# Shaping a nanobody against a YozE family protein

The target, a YozE family protein from Lysinibacillus: MTFKKWIQQFINEDSPRGDLAVDVRDDAPFPNSKIYREIYDYLSRVGASELYMQSFYRAWKTYKGEIK

The starting nanobody (VHH): EVQLLESGGGLVQAGDSLRLSCAASGRSIQGRAYGWFRQAPGKEREFVAAIKGIRGNTYYADSVKGRFTISRDNAKNTVYLQMNSLKPEDTAIYYCAADLRGDGDTVFIAEGYDYWGQGTQVTVSS

Modelled complex:
Amino acid sequence: MTFKKWIQQFINEDSPRGDLAVDVRDDAPFPNSKIYREIYDYLSRVGASELYMQSFYRAWKTYKGEIK
Amino acid sequence: EVQLLESGGGLVQAGDSLRLSCAASGRSIQGRAYGWFRQAPGKEREFVAAIKGIRGNTYYADSVKGRFTISRDNAKNTVYLQMNSLKPEDTAIYYCAADLRGDGDTVFIAEGYDYWGQGTQVTVSS
């Protein structure tokens, strides 16, 4: 299961992870990937702020811990 | 939760420009949707502009297209509304709003926004 698919379960959360879920759902070019670096590079290229990247990193840590 | 603080309102002449600011804290402005609404005395609150998503897609009410520009500064976590060619009918309290629970199909509707600033007065004299 890719990060893009995994994050969708949090769409209704009132949290930075929920914000990311909605943004990913609505962002067709968002990488459908299991690889941190590919998603990080995409977010960097589209101008994600440090605050946004922190939200991504936290969500990624949970994803990696749940998905081997 | 997000806190929104508007500034930059004032009294100006028709044809002048103003830039409104909406400083956000608690969440990144780069997620979901942030918008501007306005309310004139005796009227309903109406949609003005919104910016949405990672890439910052923009939306405008027909009455302001070509005159107003919404933008954001991600480093300052601030949303702006540049208002050019102001008219007396632009006189209103301008509110910044955040859609942190809804979906993007409701960017035009006040009910789609969960968090609101206190508002800043813009008055345009003829």
């Amino acid at each position: 299961m890719t990060f893009k698919k995994w994050i969708q379960q949090f769409i209704n959360e009132d949290s930075p992870r929920g914000d990311l879920a909605v943004d990913v759902r609505d962002d067709a070019p968002f990488p459908n990937s299991k690889i941190y670096r590919e998603i990080y590079d995409y977010l960097s290229r589209v101008g994600a702020s440090e605050l946004y990247m922190q939200s991504f990193y936290r969500a990624w840590k949970t994803y990696k811990g749940e998905i081997k | 939760e997000v806190q929104l603080l508007e500034s930059g309102g004032g009294l100006v002449q028709a044809g002048d420009s103003l830039r409104l600011s909406c400083a956000a804290s608690g969440r990144s402005i780069q997620g979901r949707a942030y918008g501007w609404f306005r309310q004139a005395p005796g009227k309903e609150r109406e949609f003005v502009a919104a910016i949405k998503g990672i890439r910052g897609n923009t939306y405008y009410a027909d009455s302001v297209k070509g005159r107003f520009t919404i933008s954001r500064d991600n480093a300052k976590n601030t949303v702006y509304l540049q208002m050019n060619s102001l008219k007396p009918e632009d006189t209103a309290i301008y509110y910044c709003a955040a859609d942190l629970r809804g979906d993007g199909d409701t960017v035009f509707i006040a009910e789609g926004y969960d968090y609101w600033g206190q508002g800043t007065q813009v008055t345009v004299s003829s």

The site combined an acidic stretch of the target (D14, D19, D23, D26 and D27) with a more hydrophobic patch (V46, A48, L51 and Y52). In the starting design, the binder's R27, R32, K52, R55 and R101 formed salt bridges with the acidic stretch, while its S28, Q30 and I54 lay against the patch. Numbering runs sequentially along each chain and follows no antibody scheme.

Every structure and outcome here came from computational prediction, with nothing measured at the bench. Each variant was built on the best design so far and compared with it.

## The rim of the hydrophobic patch

S28T in CDR1 and R55H in CDR2 were together predicted to improve binding. Serine had touched the target's L51, and threonine reached Y52 as well. R55 had formed a salt bridge with the target's D27, hydrogen-bonded to Y42 and rested against P29. The more compact histidine hydrogen-bonded to D27 and Y42 and leaned on V46, so its ring may suit this border between polar and hydrophobic surface. Elsewhere, the binder's R101 lost its salt bridge to the target's D14. Neither mutation could take the credit alone, and both were carried forward.

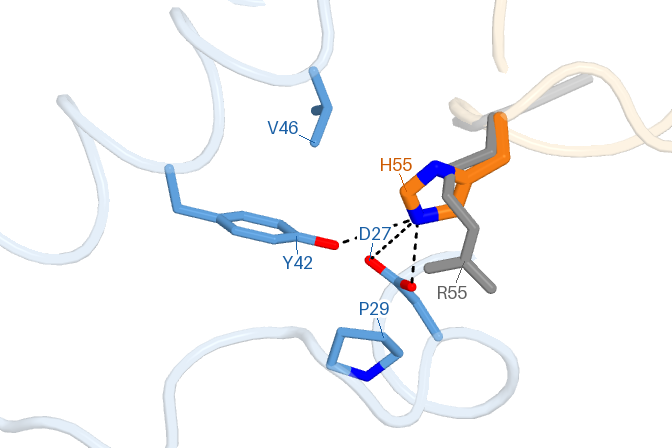
R55H, with the old side chain in gray, the new one in orange and the target's D27, P29, Y42 and V46 in blue. Only one of the repeated predictions is pictured each time, with dashes for its possible hydrogen bonds; the text follows the consensus of the predictions, so the two can differ.

## Where CDR1 and CDR2 meet the target

G31A in CDR1 underperformed badly in silico and was dropped. The glycine had only grazed the target's D23 and Y52, yet with alanine the binder could not be placed reliably. There may be no room for a methyl group here, or the loop may need a backbone shape that glycine adopts most easily.

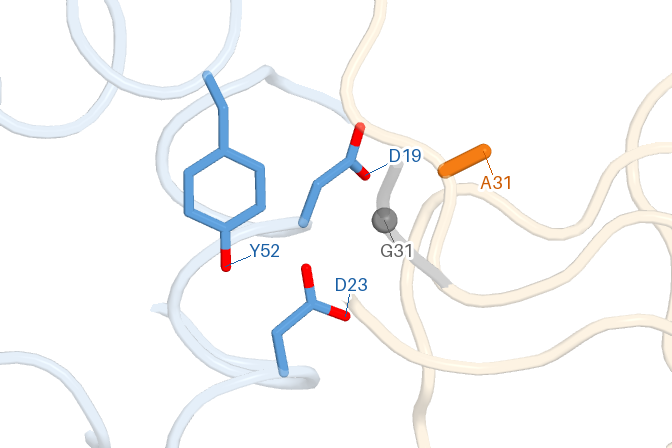
G31A laid onto the earlier design's pose, beside the target's D19, D23 and Y52.

I54P in CDR2 was predicted to impair binding severely. Isoleucine had nestled against the target's V46, A48 and Y52, a natural setting for a branched hydrocarbon. The proline variant had no dependable binding mode and was set aside. Proline's shorter reach and constrained backbone could both have contributed.

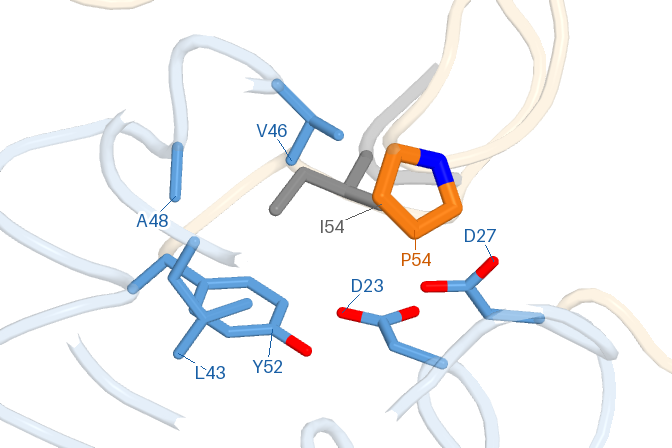
I54P among the target's D23, V46, A48 and Y52.

The CDR1 pair R27V and Q30Y fell far behind in silico and was not kept. R27 had formed salt bridges with the target's D14 and D19, and Q30 had hydrogen-bonded to the backbone of its G47 and S49. Valine has no charge and tyrosine cannot mimic an amide, so either change might explain why the predicted complex became uncertain.

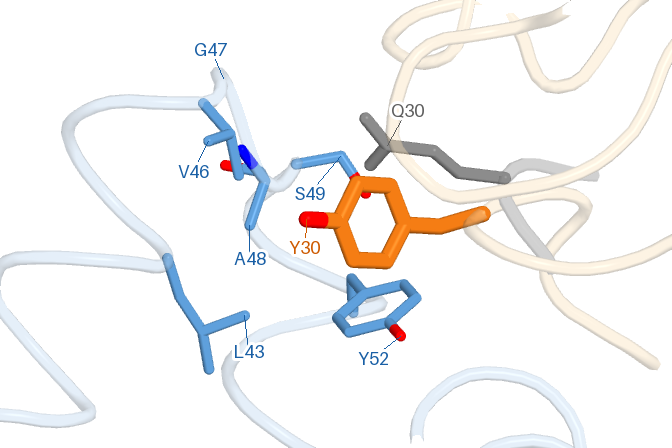
Q30Y laid onto the earlier design's pose, near the target's G47, A48, S49 and Y52.

Combining T28I with G53F brought a large predicted loss of binding, and both were discarded. T28 had rested on the target's L51 and Y52, while G53 in CDR2 had just brushed D23. No trustworthy arrangement emerged for the variant. A phenyl ring beside that aspartate seemed the likelier problem, though the mutations were not separated.

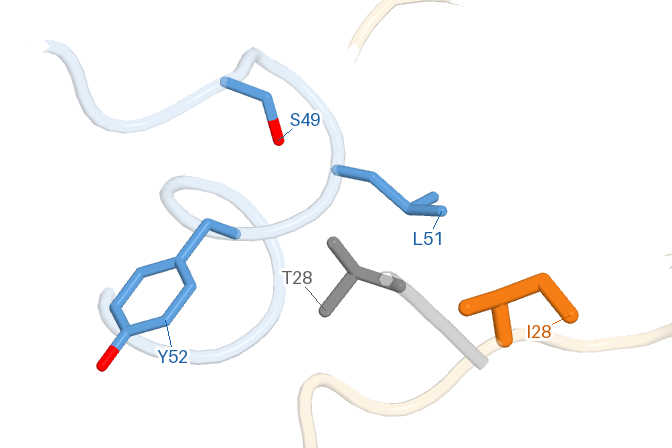
T28I laid onto the earlier design's pose, next to the target's S49, L51 and Y52.

With R32P in CDR1, the design underperformed heavily in silico and went no further. Arginine had made a salt bridge to the target's D19, lain against V22 and hydrogen-bonded to the backbone of G18, while its own backbone bonded to D23. Proline lacks both the charge and a backbone NH, which plausibly explains why no convincing complex was found.

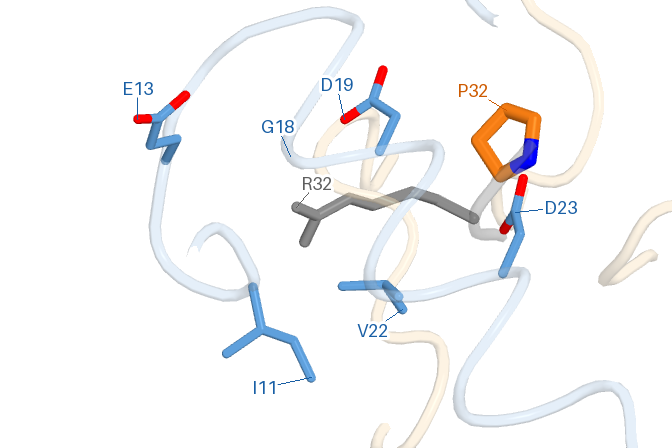
R32P laid onto the earlier design's pose, facing the target's G18, D19, V22 and D23.

## CDR3 and the edge of the site

G102A outperformed the best design so far in silico and was kept. Glycine had made only glancing contact with the target's V22, whereas the alanine's backbone hydrogen-bonded to R25. The binder's R27 also gained a hydrogen bond to the backbone of the target's S15. Since the new bond at position 102 came from the main chain, alanine may have helped by steadying the loop.

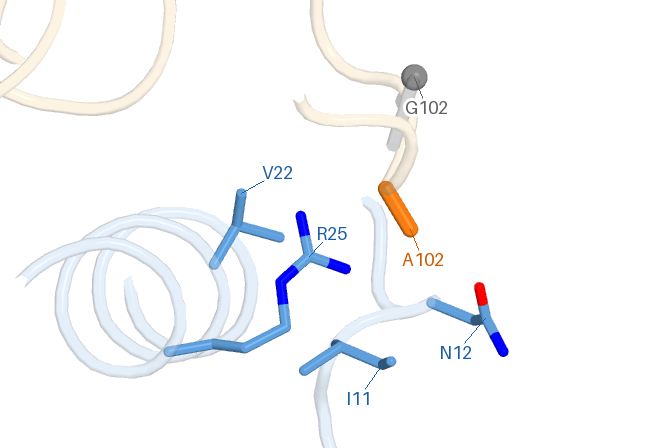
G102A near the target's I11, N12, V22 and R25.

T106D left predicted binding essentially unchanged and was not adopted. Neither residue made lasting contact with the target, which probably explains why an extra negative charge was tolerated. The binder's R32 lost its hydrogen bond to the target's G18, and its K52 lost the salt bridge to D26, with no clear overall cost.

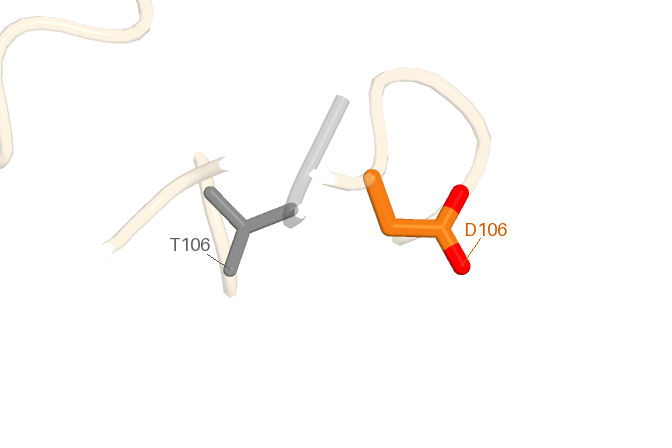
T106D, with no target residue close enough to be drawn.

## The acidic stretch and the target's G47–S49 loop

R27N together with I54P was predicted to impair binding drastically, and the pair was rejected. R27 had stretched along the target's D14, S15, P16 and D19, pairing with the aspartates. I54 had covered the hydrophobic patch and bonded through its backbone to the target's D23. The variant's position was unresolved, but I54P had already done that alone, so little could be learned about asparagine at 27.

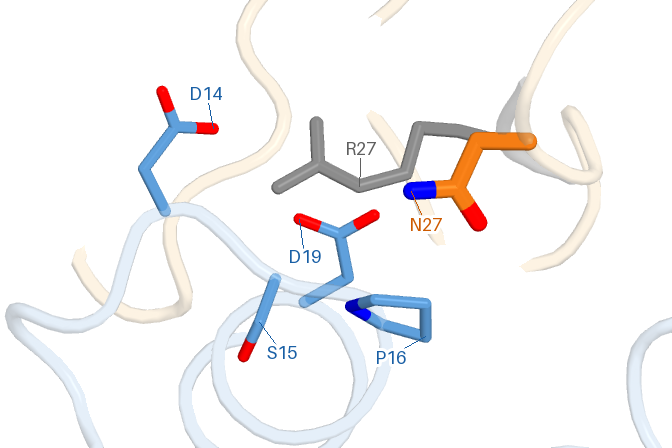
R27N laid onto the earlier design's pose, alongside the target's D14, S15, P16 and D19.

G53A underperformed by a wide margin in silico and was left behind. Replacing the glycine that skimmed the target's D23 left the binder without a credible placement. If a methyl group was too much, the earlier phenylalanine probably was too, whether through crowding or through distortion of CDR2.

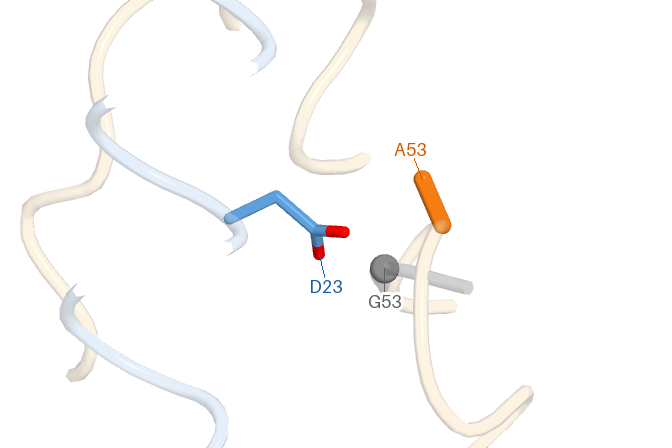
G53A laid onto the earlier design's pose, beside the target's D23.

Q30F was predicted to impair binding, so glutamine stayed. The phenyl ring lay against the target's V46, G47, A48 and Y52, but could not replace glutamine's hydrogen bonds to G47 and S49. Other contacts shifted too: the binder's R32 gained a salt bridge to the target's D23, while its R27 lost touch with P16 and its hydrogen bond to S15. Hydrophobic contact appeared to be a poor trade for an amide matched to this loop.

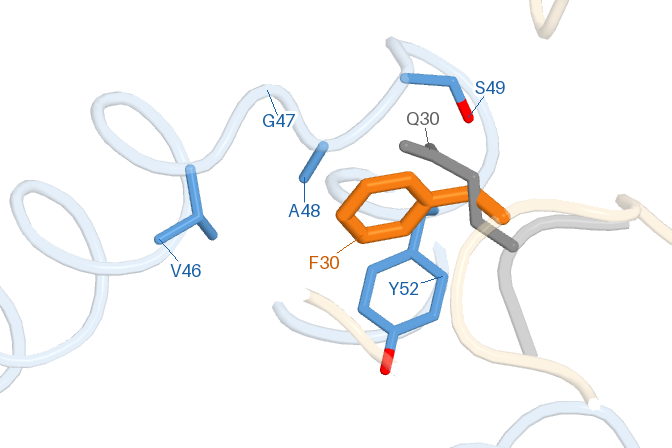
Q30F against the target's V46, G47, A48, S49 and Y52.

## The middle of CDR3

G104Y was predicted to improve binding and joined the best design so far. Glycine had lightly touched the target's R25 and D26, but tyrosine made no persistent contact at all. Meanwhile, the binder's D99 came close to the like-charged D14 and D19 of the target, and its R27 lost the hydrogen bond to S15. These contacts did not explain the gain, though an effect on the shape of CDR3 was possible.

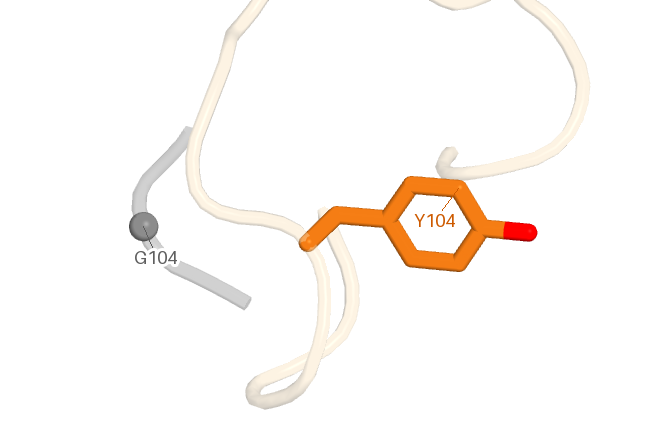
G104Y, with the old binder laid onto the new pose and no target residue near enough to be drawn.

## Around the target's Y42, V46 and Y52

The CDR2 mutations G53N and H55K together underperformed sharply in silico and were not retained. G53 had sat at the fringe of the target's D23, and H55 had hydrogen-bonded to D27 and Y42 while touching V46. The variant could not be positioned with confidence. Given the result with G53A, losing the glycine may have been enough, leaving lysine's effect unknown.

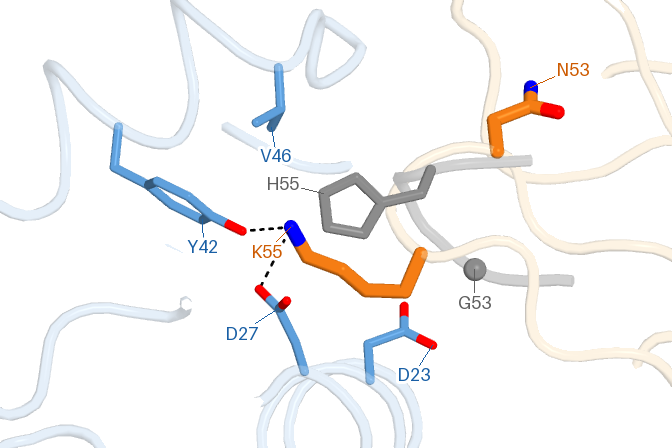
H55K and G53N near the target's D23, D27, Y42 and V46.

Q30F, now in the design carrying Y104, was predicted to impair binding greatly and was again dropped. Glutamine had still been hydrogen-bonding to the target's G47 and S49 and touching Y52. This time phenylalanine gave no reliable complex. The penalty varied with the background, but both results suggested that the amide mattered.

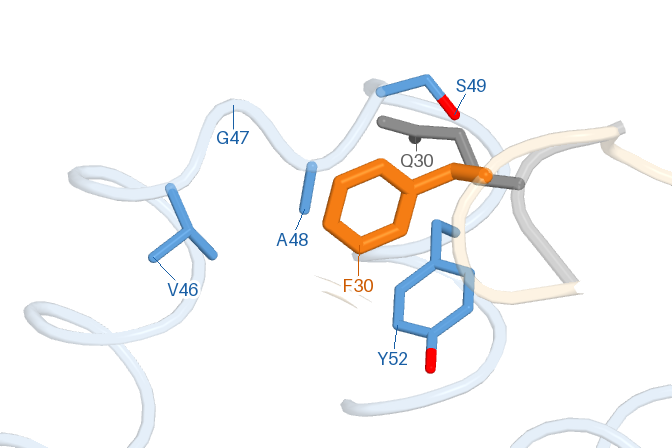
Q30F beside the target's G47, A48, S49 and Y52.

I54N lagged far behind in silico and was discarded. It put a polar amide where isoleucine had met the target's V46, A48 and Y52, and the binding mode became uncertain. Asparagine does not constrain the backbone as proline does, so the two results together pointed to a need for a sizeable hydrophobic side chain.

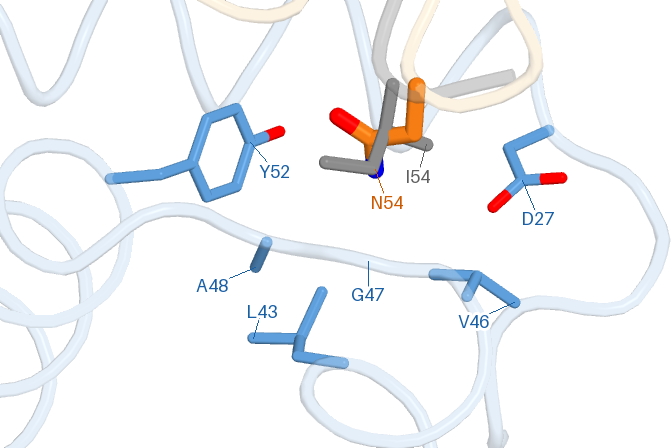
I54N laid onto the earlier design's pose, near the target's V46, A48 and Y52.

For H55N, the prediction was a steep loss of binding, and histidine remained. Asparagine can form hydrogen bonds, but this variant found no well-defined fit. It may be too short to reach the target's D27 and Y42, as both histidine and arginine had, and it offers less surface to V46.

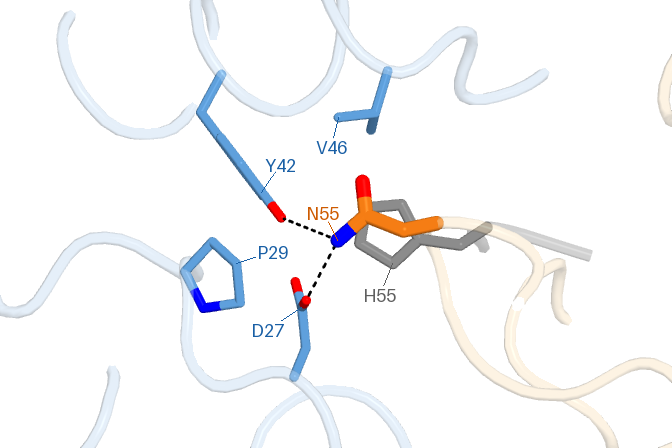
H55N among the target's D27, P29, Y42 and V46.

T28S, which restored the original serine, outperformed the best design so far in silico and was kept. Serine touched the target's L51 and Y52 just as threonine had. Nearby, the binder's R27 regained its hydrogen bond to the target's S15, and its Q30 regained contact with A48. The smaller residue may have let CDR1 settle more closely. This also hinted that R55H had driven the first variant's gain, although the backgrounds differed.

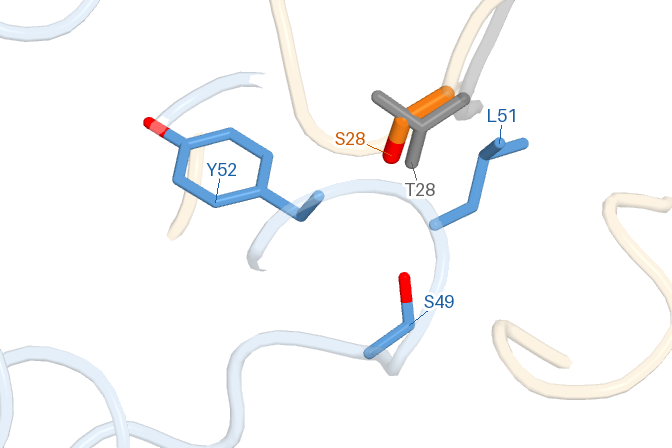
T28S next to the target's S49, L51 and Y52.

## What this target wants from a binder

The best design overall carried R55H, G102A and G104Y: EVQLLESGGGLVQAGDSLRLSCAASGRSIQGRAYGWFRQAPGKEREFVAAIKGIHGNTYYADSVKGRFTISRDNAKNTVYLQMNSLKPEDTAIYYCAADLRADYDTVFIAEGYDYWGQGTQVTVSS

It far outperformed the starting nanobody in silico, although its predicted interface was only moderately confident.

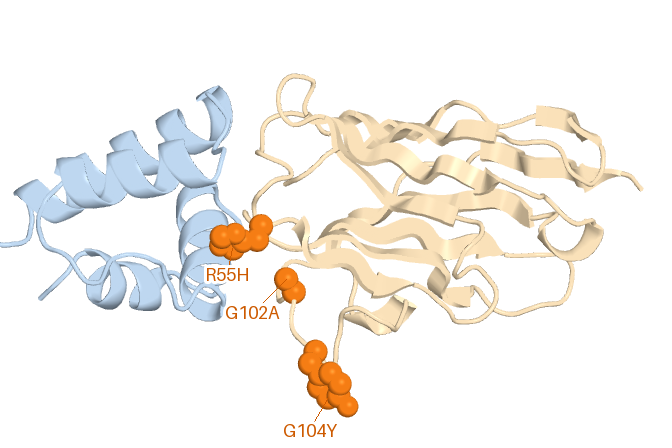
The whole final complex, with the target in pale blue, the binder in pale orange and the side chains that differ from the start as orange spheres.

Along the acidic stretch, the predictions favored keeping the binder's R32 against the target's D19 and its R27 against D14 and D19. The evidence was limited, since R32 was replaced only by proline and R27 was never changed alone. The binder's K52 and Y115, neither of them mutated, added contacts with the target's D26 and D14, respectively.

Around the hydrophobic patch, the predictions favored a small serine at binder position 28, a hydrogen-bonding glutamine at 30 for the target's G47–S49 loop, and a hydrophobic isoleucine at 54 for its V46, A48 and Y52. Histidine at 55 suited the junction of the target's D27, Y42 and V46. In CDR3, alanine at 102 and tyrosine at 104 were preferred, perhaps for their effect on loop shape.

The changes to avoid, by these predictions, were an aromatic ring at binder position 30, proline at 32 or 54, and a short polar amide at 54 or 55. The glycines at 31 and 53 were also best left alone: they hardly contacted the target, yet even alanine at either position carried a large predicted cost.